Researcher: A helical proline sits between two nanobody loops at this site on a VOC family protein from Planctomycetia.

The target sequence is: MKKFAHYGAVSAEKKEGMFYLDSIKCWATDPSQDPNMIEYLYFEPDSPMIDLPVAKGGHIAYLVDDIDAKCADKKCFWPPMNVVPNIRIAFFTDENGVVTEYCQID

The starting nanobody is: QVQLQESGGGLVQAGGSLRLSCAASGTSLFYATVGWYRQAPGKERELVAGIKWNDKTKYADSVKSRFTISRDNAKNTVYLQMNSLKPEDTAVYYCAALVGLDTRKEYWGQGTQVTVSS

Folding the sequences together gives this model.
């Protein structure tokens, strides 16, 4: 099962209302509180993602019910890993050049 | 500001039906895990039914087959259909939601009274 979750947009600066994701050194907003389901992201200069496509442009994110299975045939530049204890994320670029996230909520 | 508002409670005869609604404002329930809980006087609050983002459901054994939880994302609302009501179903019913994506937060409604007369 795969369900649209949000569009992620890279912010040039930290904005009010962002919370910190320590594992990826990134400040983020909660897309569930955005009228257009947009997640705004500010990556710190030392983020492990800073040189990856997800830190340079937008991405589309999906909720999935088995991230390991869904990623088995993908060339993930970020393999399925916890961003917080109960949520794993993975990133890949699809055949059309679209930066894509799979997100599993336990 | 996130708020959950329950409605649909009331007085009903045994064997009757009610539909409870939990409407959210200030957040989307799109990713939410939502539960209906109930508490009778002098008893602990118990989970009655839950629904996850992928529409997987669970029910307390005492209400299985009689109660149905459902989600309407267009109305940002979760429902509890209660059929074949019994006097032991009398309680204050609460909606609770675990909302948000990366920082999931728990919110509770104020509750709605359901009274089932014998």
């Amino acid at each position: 099962m795969k369900k649209f979750a949000h569009y992620g947009a890279v912010s040039a600066e930290k904005k009010e209302g962002m919370f910190y994701l320590d594992s990826i050194k990134c400040w983020a907003t909660d897309p569930s509180q955005d009228p257009n389901m947009i997640e705004y992201l500010y990556f710190e200069p030392d983020s492990p993602m800073i040189d990856l496509p997800v830190a340079k442009g937008g991405h589309i994110a999906y909720l999935v019910d088995d991230i390991d299975a869904k990623c088995a045939d993908k060339k993930c530049f970020w393999p399925p890993m916890n961003v917080v204890p109960n949520i794993r994320i993975a990133f890949f670029t699809d055949e059309n050049g679209v930066v894509t996230e799979y997100c599993q909520i336990d | 500001q996130v708020q959950l508002q329950e409605s649909g409670g009331g007085l009903v005869q045994a064997g009757g039906s009610l539909r409870l609604s939990c409407a959210a404002s200030g957040t989307s329930l799109f990713y939410a895990t939502v539960g209906w809980y109930r508490q009778a006087p002098g008893k602990e609050r118990e989970l009655v039914a839950g629904i996850k983002w992928n529409d997987k459901t669970k029910y307390a054994d005492s209400v299985k087959s009689r109660f149905t939880i459902s989600r309407d994302n267009a109305k940002n609302t979760v429902y509890l259909q209660m059929n074949s009501l019994k006097p032991e179903d009398t309680a204050v019913y609460y909606c609770a939601a675990l909302v948000g994506l990366d920082t999931r937060k728990e919110y509770w409604g104020q509750g709605t009274q359901v009274t089932v007369s014998s």

How do they meet?

Modeller: All structures and outcomes here are predictions, with no measured affinities behind them. Numbering runs sequentially along each chain rather than by an antibody scheme. The proline, target Pro31, touches binder Tyr31 in CDR1 and Leu101 in CDR3. Trp53 in CDR2 lies against target Lys3, Leu63, Val64 and Asp65, while CDR3 extends to target Phe19 and Leu21.

Researcher: What does T103G do in CDR3?

Modeller: It ranks worse than the start, which stays the running best. Binder Thr103 rests against target Phe19, whereas the mutant cannot be placed reliably. Glycine removes that side chain and loosens the backbone, and either effect could matter.

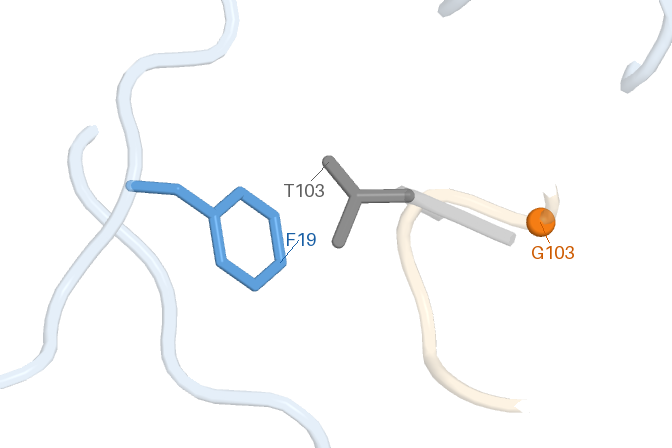
T103G beside target Phe19, with the mutant laid onto the earlier pose, the old side chain gray, the new residue orange and the target blue. In every panel, a dashed line is a polar contact in that particular model; the text goes by what most predictions agree on, which may be fewer bonds.

Researcher: And G100N, in the same loop?

Modeller: This mutant also ranks worse and is dropped. Binder Gly100 only grazes target Asp30 and Ser32. With asparagine the binding geometry is uncertain, so the contacts offer no firm explanation.

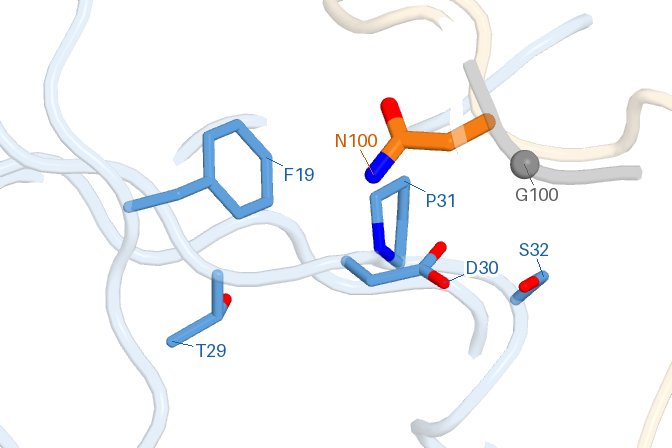
G100N with target Phe19, Asp30, Pro31 and Ser32.

Researcher: How about F30Y in CDR1 with W53V in CDR2?

Modeller: The pair ranks worse, leaving the start in place. Binder Phe30 lies against target Lys3 and Met37, and binder Trp53 adds a backbone hydrogen bond to Lys3 alongside its broad packing. No dependable pose emerges for the mutant. Valine may cover too little surface, but its effect cannot be separated from that of tyrosine's added hydroxyl.

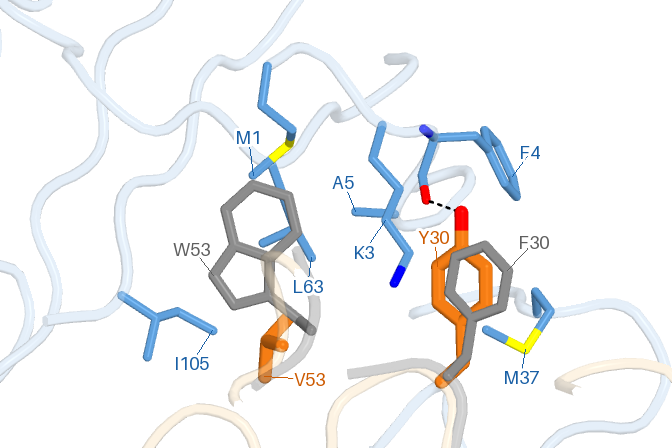
F30Y and W53V with target Met1, Lys3, Met37 and Leu63.

Researcher: What happens with D102W in CDR3?

Modeller: It ranks better and becomes the running best. Binder Asp102 touches target Phe19 and Leu21 but puts a negative charge near target Glu39. Tryptophan keeps that packing, extends it to target Val83, Ile87 and Ile89, and both touches and hydrogen-bonds to Glu39. A neutral ring with an NH donor plausibly suits this greasy patch and its acid. Elsewhere, the binder's Gly26 backbone gains a hydrogen bond to target Gln33, though binder Arg71 approaches the similarly charged target Lys3.

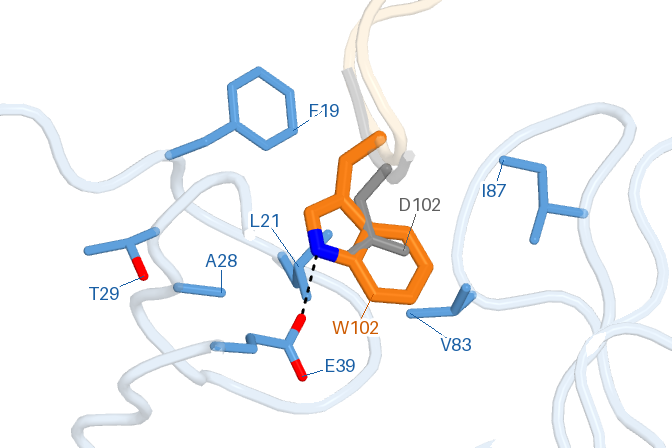
D102W with target Phe19, Leu21, Glu39, Val83 and Ile87.

Researcher: How does L101N fare next door?

Modeller: It ranks far worse, so leucine stays. Binder Leu101 leans on target Pro31, and the mutant has no trustworthy placement. Asparagine's polar amide is probably a poor partner for the nonpolar proline ring.

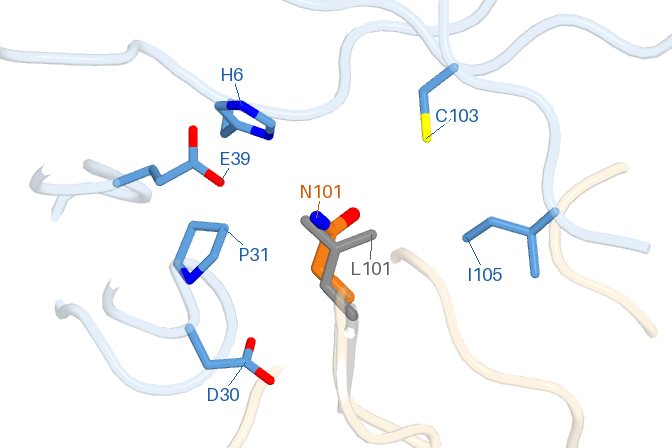
L101N with target His6, Asp30, Pro31 and Ile105.

Researcher: What about Y31L in CDR1?

Modeller: The ranking is about the same, and tyrosine is retained. Binder Tyr31 hydrogen-bonds to target His6 and the Ala5 backbone while touching Ala5, Pro31, Ser32, Met37 and Leu63. Leucine loses those bonds but lies against target Lys3, Ala5, Met37 and Leu63. Several neighbouring contacts disappear, and the binder's Phe30 backbone bonds to target Lys3. The tyrosine hydroxyl therefore seems dispensable.

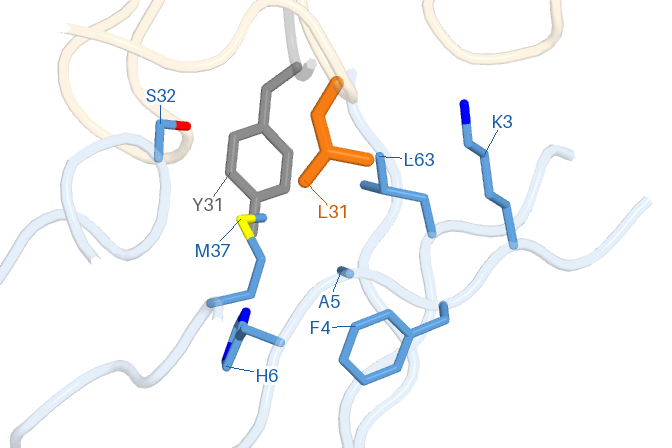
Y31L with target Lys3, Ala5, His6, Met37 and Leu63.

Researcher: And W102K in CDR3?

Modeller: It ranks about level with the running best, which keeps Trp102. Lysine still touches target Phe19, Leu21 and Val83, trading the ring's wider packing for salt bridges to target Glu39 and Glu101. Binder Thr103 also gains a hydrogen bond to target Asp30. Tryptophan and lysine both combine nonpolar surface with a donor and avoid aspartate's repulsion, which may explain why either serves.

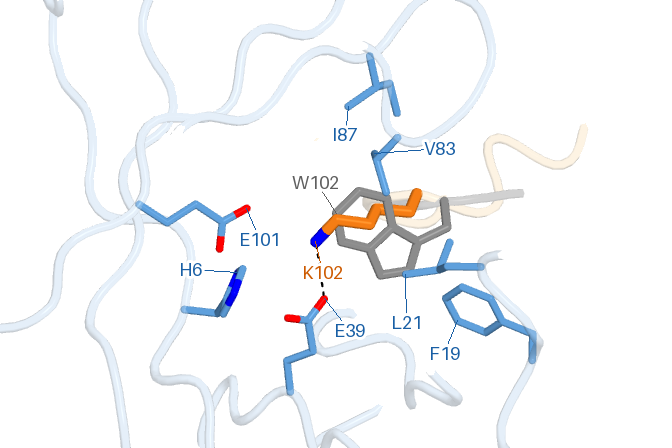
W102K with target Phe19, Leu21, Glu39, Val83 and Glu101.

Researcher: What does T27P do in CDR1?

Modeller: The rank hardly moves, and threonine stays. Binder Thr27 only brushes target Ser32 and Gln33 in the running best. Proline settles against Gln33, but binder Gly26 loses its bond there and binder Trp102 loses target Ile89, so the changes may cancel.

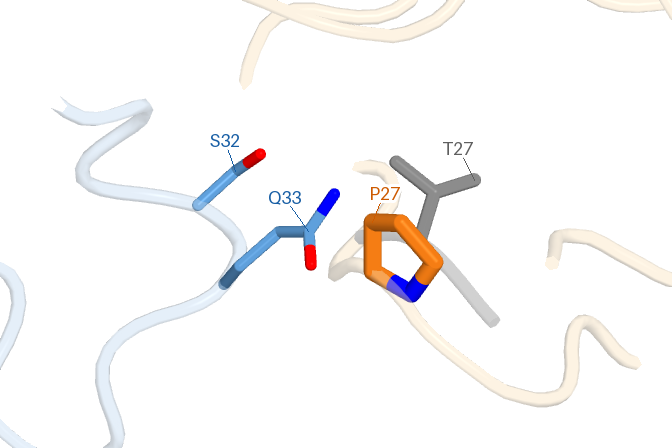
T27P with target Ser32 and Gln33.

Researcher: And S28K with Y31V, both in CDR1?

Modeller: Together they rank about the same, and neither is carried forward. Binder Ser28 touches target Ser32, whereas Lys28 makes a backbone-to-backbone hydrogen bond with it and reaches target Pro35 and Met37. Binder Val31 keeps only target Leu63 from tyrosine's network. Lysine might compensate for that loss, but neither substitution appears alone.

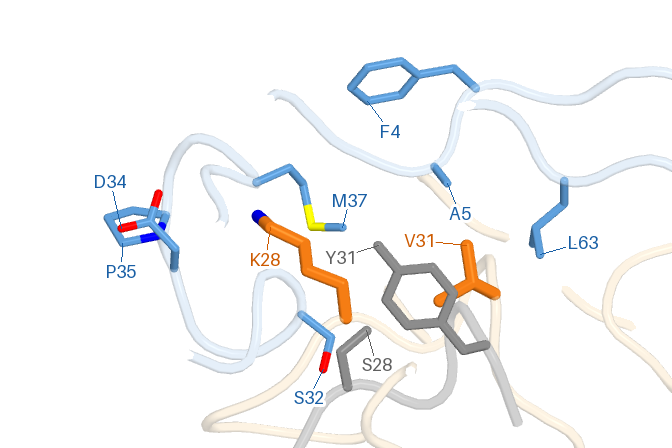
S28K and Y31V with target Ala5, Ser32, Pro35, Met37 and Leu63.

Researcher: Where does L101G in CDR3 land?

Modeller: It ranks far worse and is discarded. Glycine removes the side chain that meets target Pro31, and the complex has no reliable arrangement. Taken with asparagine, this suggests that the position needs nonpolar bulk.

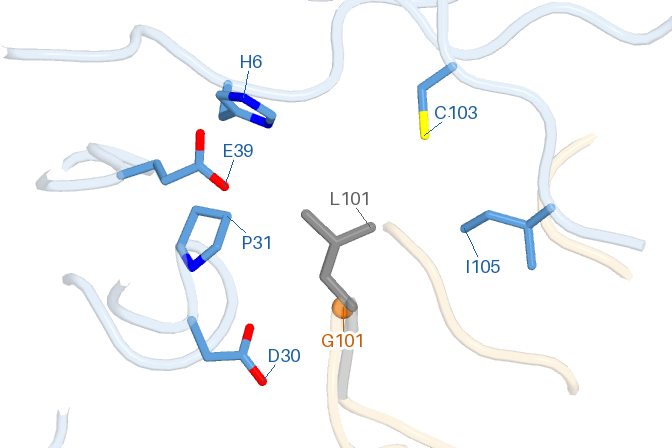
L101G with target His6, Asp30, Pro31 and Ile105.

Researcher: And L101V?

Modeller: Valine ranks worse, so leucine remains. It preserves the contact with target Pro31, and the backbones of binder Val101 and Trp102 gain hydrogen bonds to target Asp30. However, Trp102 loses target Ile89, and binder Gly26 loses its bond to target Gln33. The shorter side chain may replace leucine's bulk only in part.

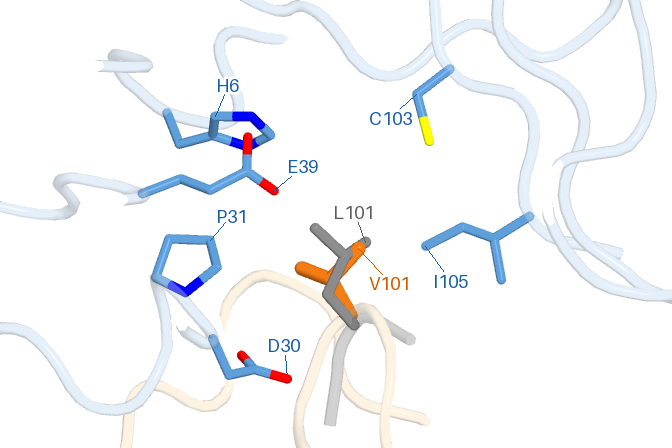
L101V with target His6, Asp30, Pro31 and Ile105.

Researcher: What comes of G100Y in CDR3?

Modeller: This mutant ranks worse, and glycine is kept. Where binder Gly100 merely skims target Asp30, tyrosine meets target Ala5, His6, Pro31, Met37, Leu63 and Ile105, with hydrogen bonds to His6 and Ser32. Meanwhile, CDR1 loses contacts at Gly26, Ser28 and Phe30. Binder Tyr31 already uses much of that surface, so the new ring may compete with CDR1. Since asparagine also ranks worse, the loop may simply favor glycine here.

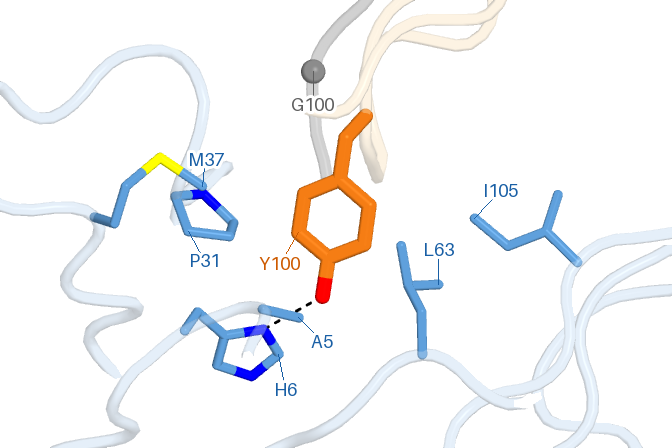
G100Y with target Ala5, His6, Pro31, Met37, Leu63 and Ile105, with the old binder laid onto the new pose.

Researcher: How does F30V in CDR1 compare?

Modeller: It ranks far better and joins D102W in the running best. Binder Phe30 touches target Lys3 and Met37, while valine keeps only Met37. Target Lys3 now forms a salt bridge with binder Asp55, binder Ser28 reaches target Met37, and the binder's Trp102 backbone bonds to target Asp30. Some contacts go, including binder Trp53's packing against Lys3. A smaller side chain may let the surrounding loops settle more favorably.

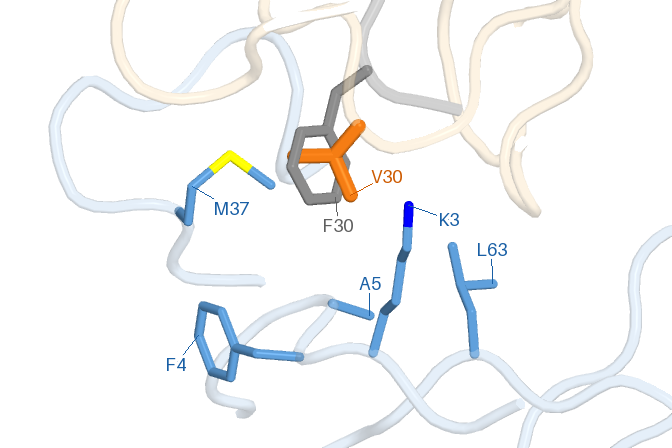
F30V with target Lys3, Ala5, Met37 and Leu63.

Researcher: What about V99G with T103P in CDR3?

Modeller: The pair ranks better, and both enter the running best. Binder position 99 has no persistent target contact before or after. Binder Thr103 hydrogen-bonds to target Asp30, whereas proline rests on target Phe19. Binder Trp102 loses its bond to Asp30 but gains target Ala28, and binder Trp53 gains target Met1. Proline could stiffen the loop while glycine eases a turn, although neither can be credited separately.

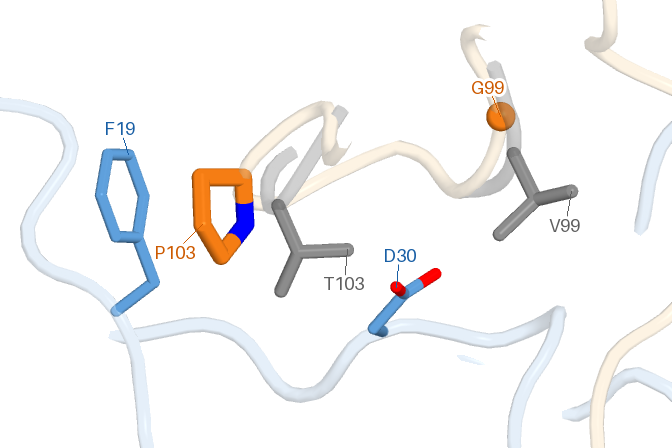
V99G and T103P with target Phe19 and Asp30.

Researcher: And G26A in CDR1?

Modeller: There is no clear change in rank, so glycine stays. In this running best, binder Gly26 again has its backbone hydrogen bond to target Gln33. Alanine makes only glancing contact with target Ser32 and Gln33, suggesting that the bond contributes little.

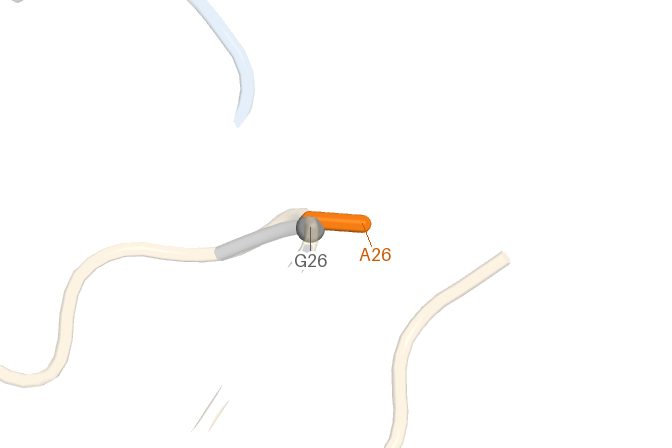
G26A, with no target residue near enough to be drawn.

Researcher: How do L101M and Y107D fare together in CDR3?

Modeller: They rank worse, and neither is kept. Like binder Leu101, methionine bonds through its backbone to target Asp30, but its packing shifts from target Pro31 to Ile87 and Ile105. Binder Tyr107 grazes target Gln33, while aspartate makes no lasting contact, and binder Thr27 loses its hydrogen bond to Gln33. Either substitution could be responsible.

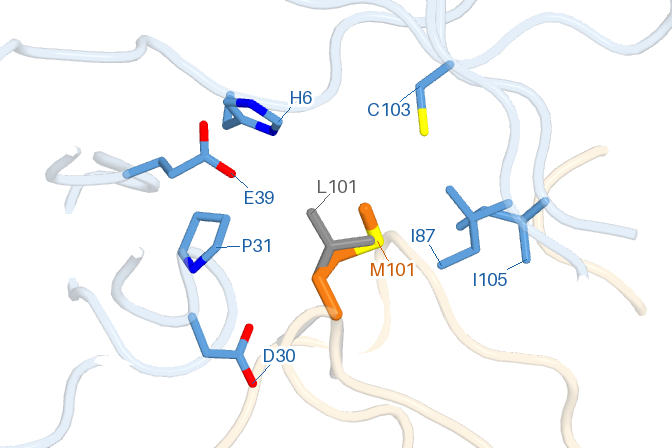
L101M with target Asp30, Pro31, Ile87 and Ile105.

Researcher: What does L101I do?

Modeller: It ranks about the same, and the running best keeps leucine. Isoleucine preserves the backbone bond to target Asp30 and the packing against Pro31, adding target Ile87, although binder Tyr31 loses its contacts with target Ala5. This fits a preference for a branched hydrophobic side chain of leucine's size.

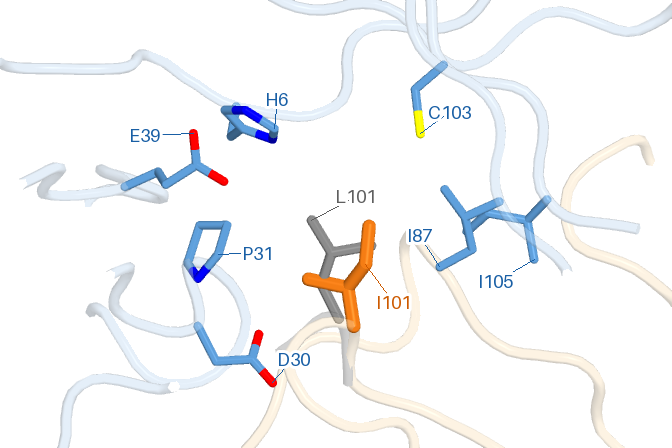
L101I with target Asp30, Pro31, Ile87 and Ile105.

Researcher: Which design is best overall?

Modeller: The one carrying F30V, V99G, D102W and T103P ranks far better than the start, and its interface is predicted with confidence.

Its sequence is: QVQLQESGGGLVQAGGSLRLSCAASGTSLVYATVGWYRQAPGKERELVAGIKWNDKTKYADSVKSRFTISRDNAKNTVYLQMNSLKPEDTAVYYCAALGGLWPRKEYWGQGTQVTVSS

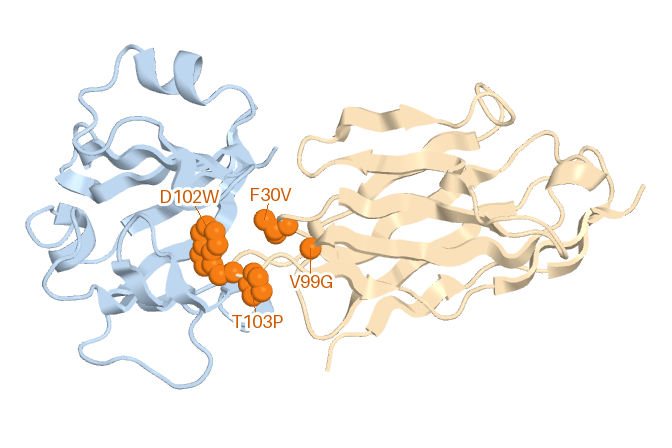
The whole final complex, with the target pale blue, the binder pale orange and side chains that differ from the start as orange spheres.

Researcher: What does this target want from a binder?

Modeller: The predictions favor leucine or isoleucine at binder position 101, against target Pro31. At binder position 102 they favor tryptophan or lysine, which can cover target Phe19 and Leu21 while pairing with Glu39. Around these, they prefer glycine at 100 and the combination of Gly99 with Pro103.

In CDR1, they favor compact valine over an aromatic ring at position 30, beside target Met37. Binder Tyr31 spreads widely over the target, yet leucine does about as well, and positions 26 and 27 tolerate alanine and proline respectively. Binder Trp53 carries the CDR2 contact around target Lys3 and Leu63, though its importance is never isolated.

For predicted binding, avoid an acid at binder position 102, small or polar residues at 101, added bulk at 100 and glycine at 103. Extra contacts alone do not ensure a better rank, so judge each side chain by what happens to its neighbours too.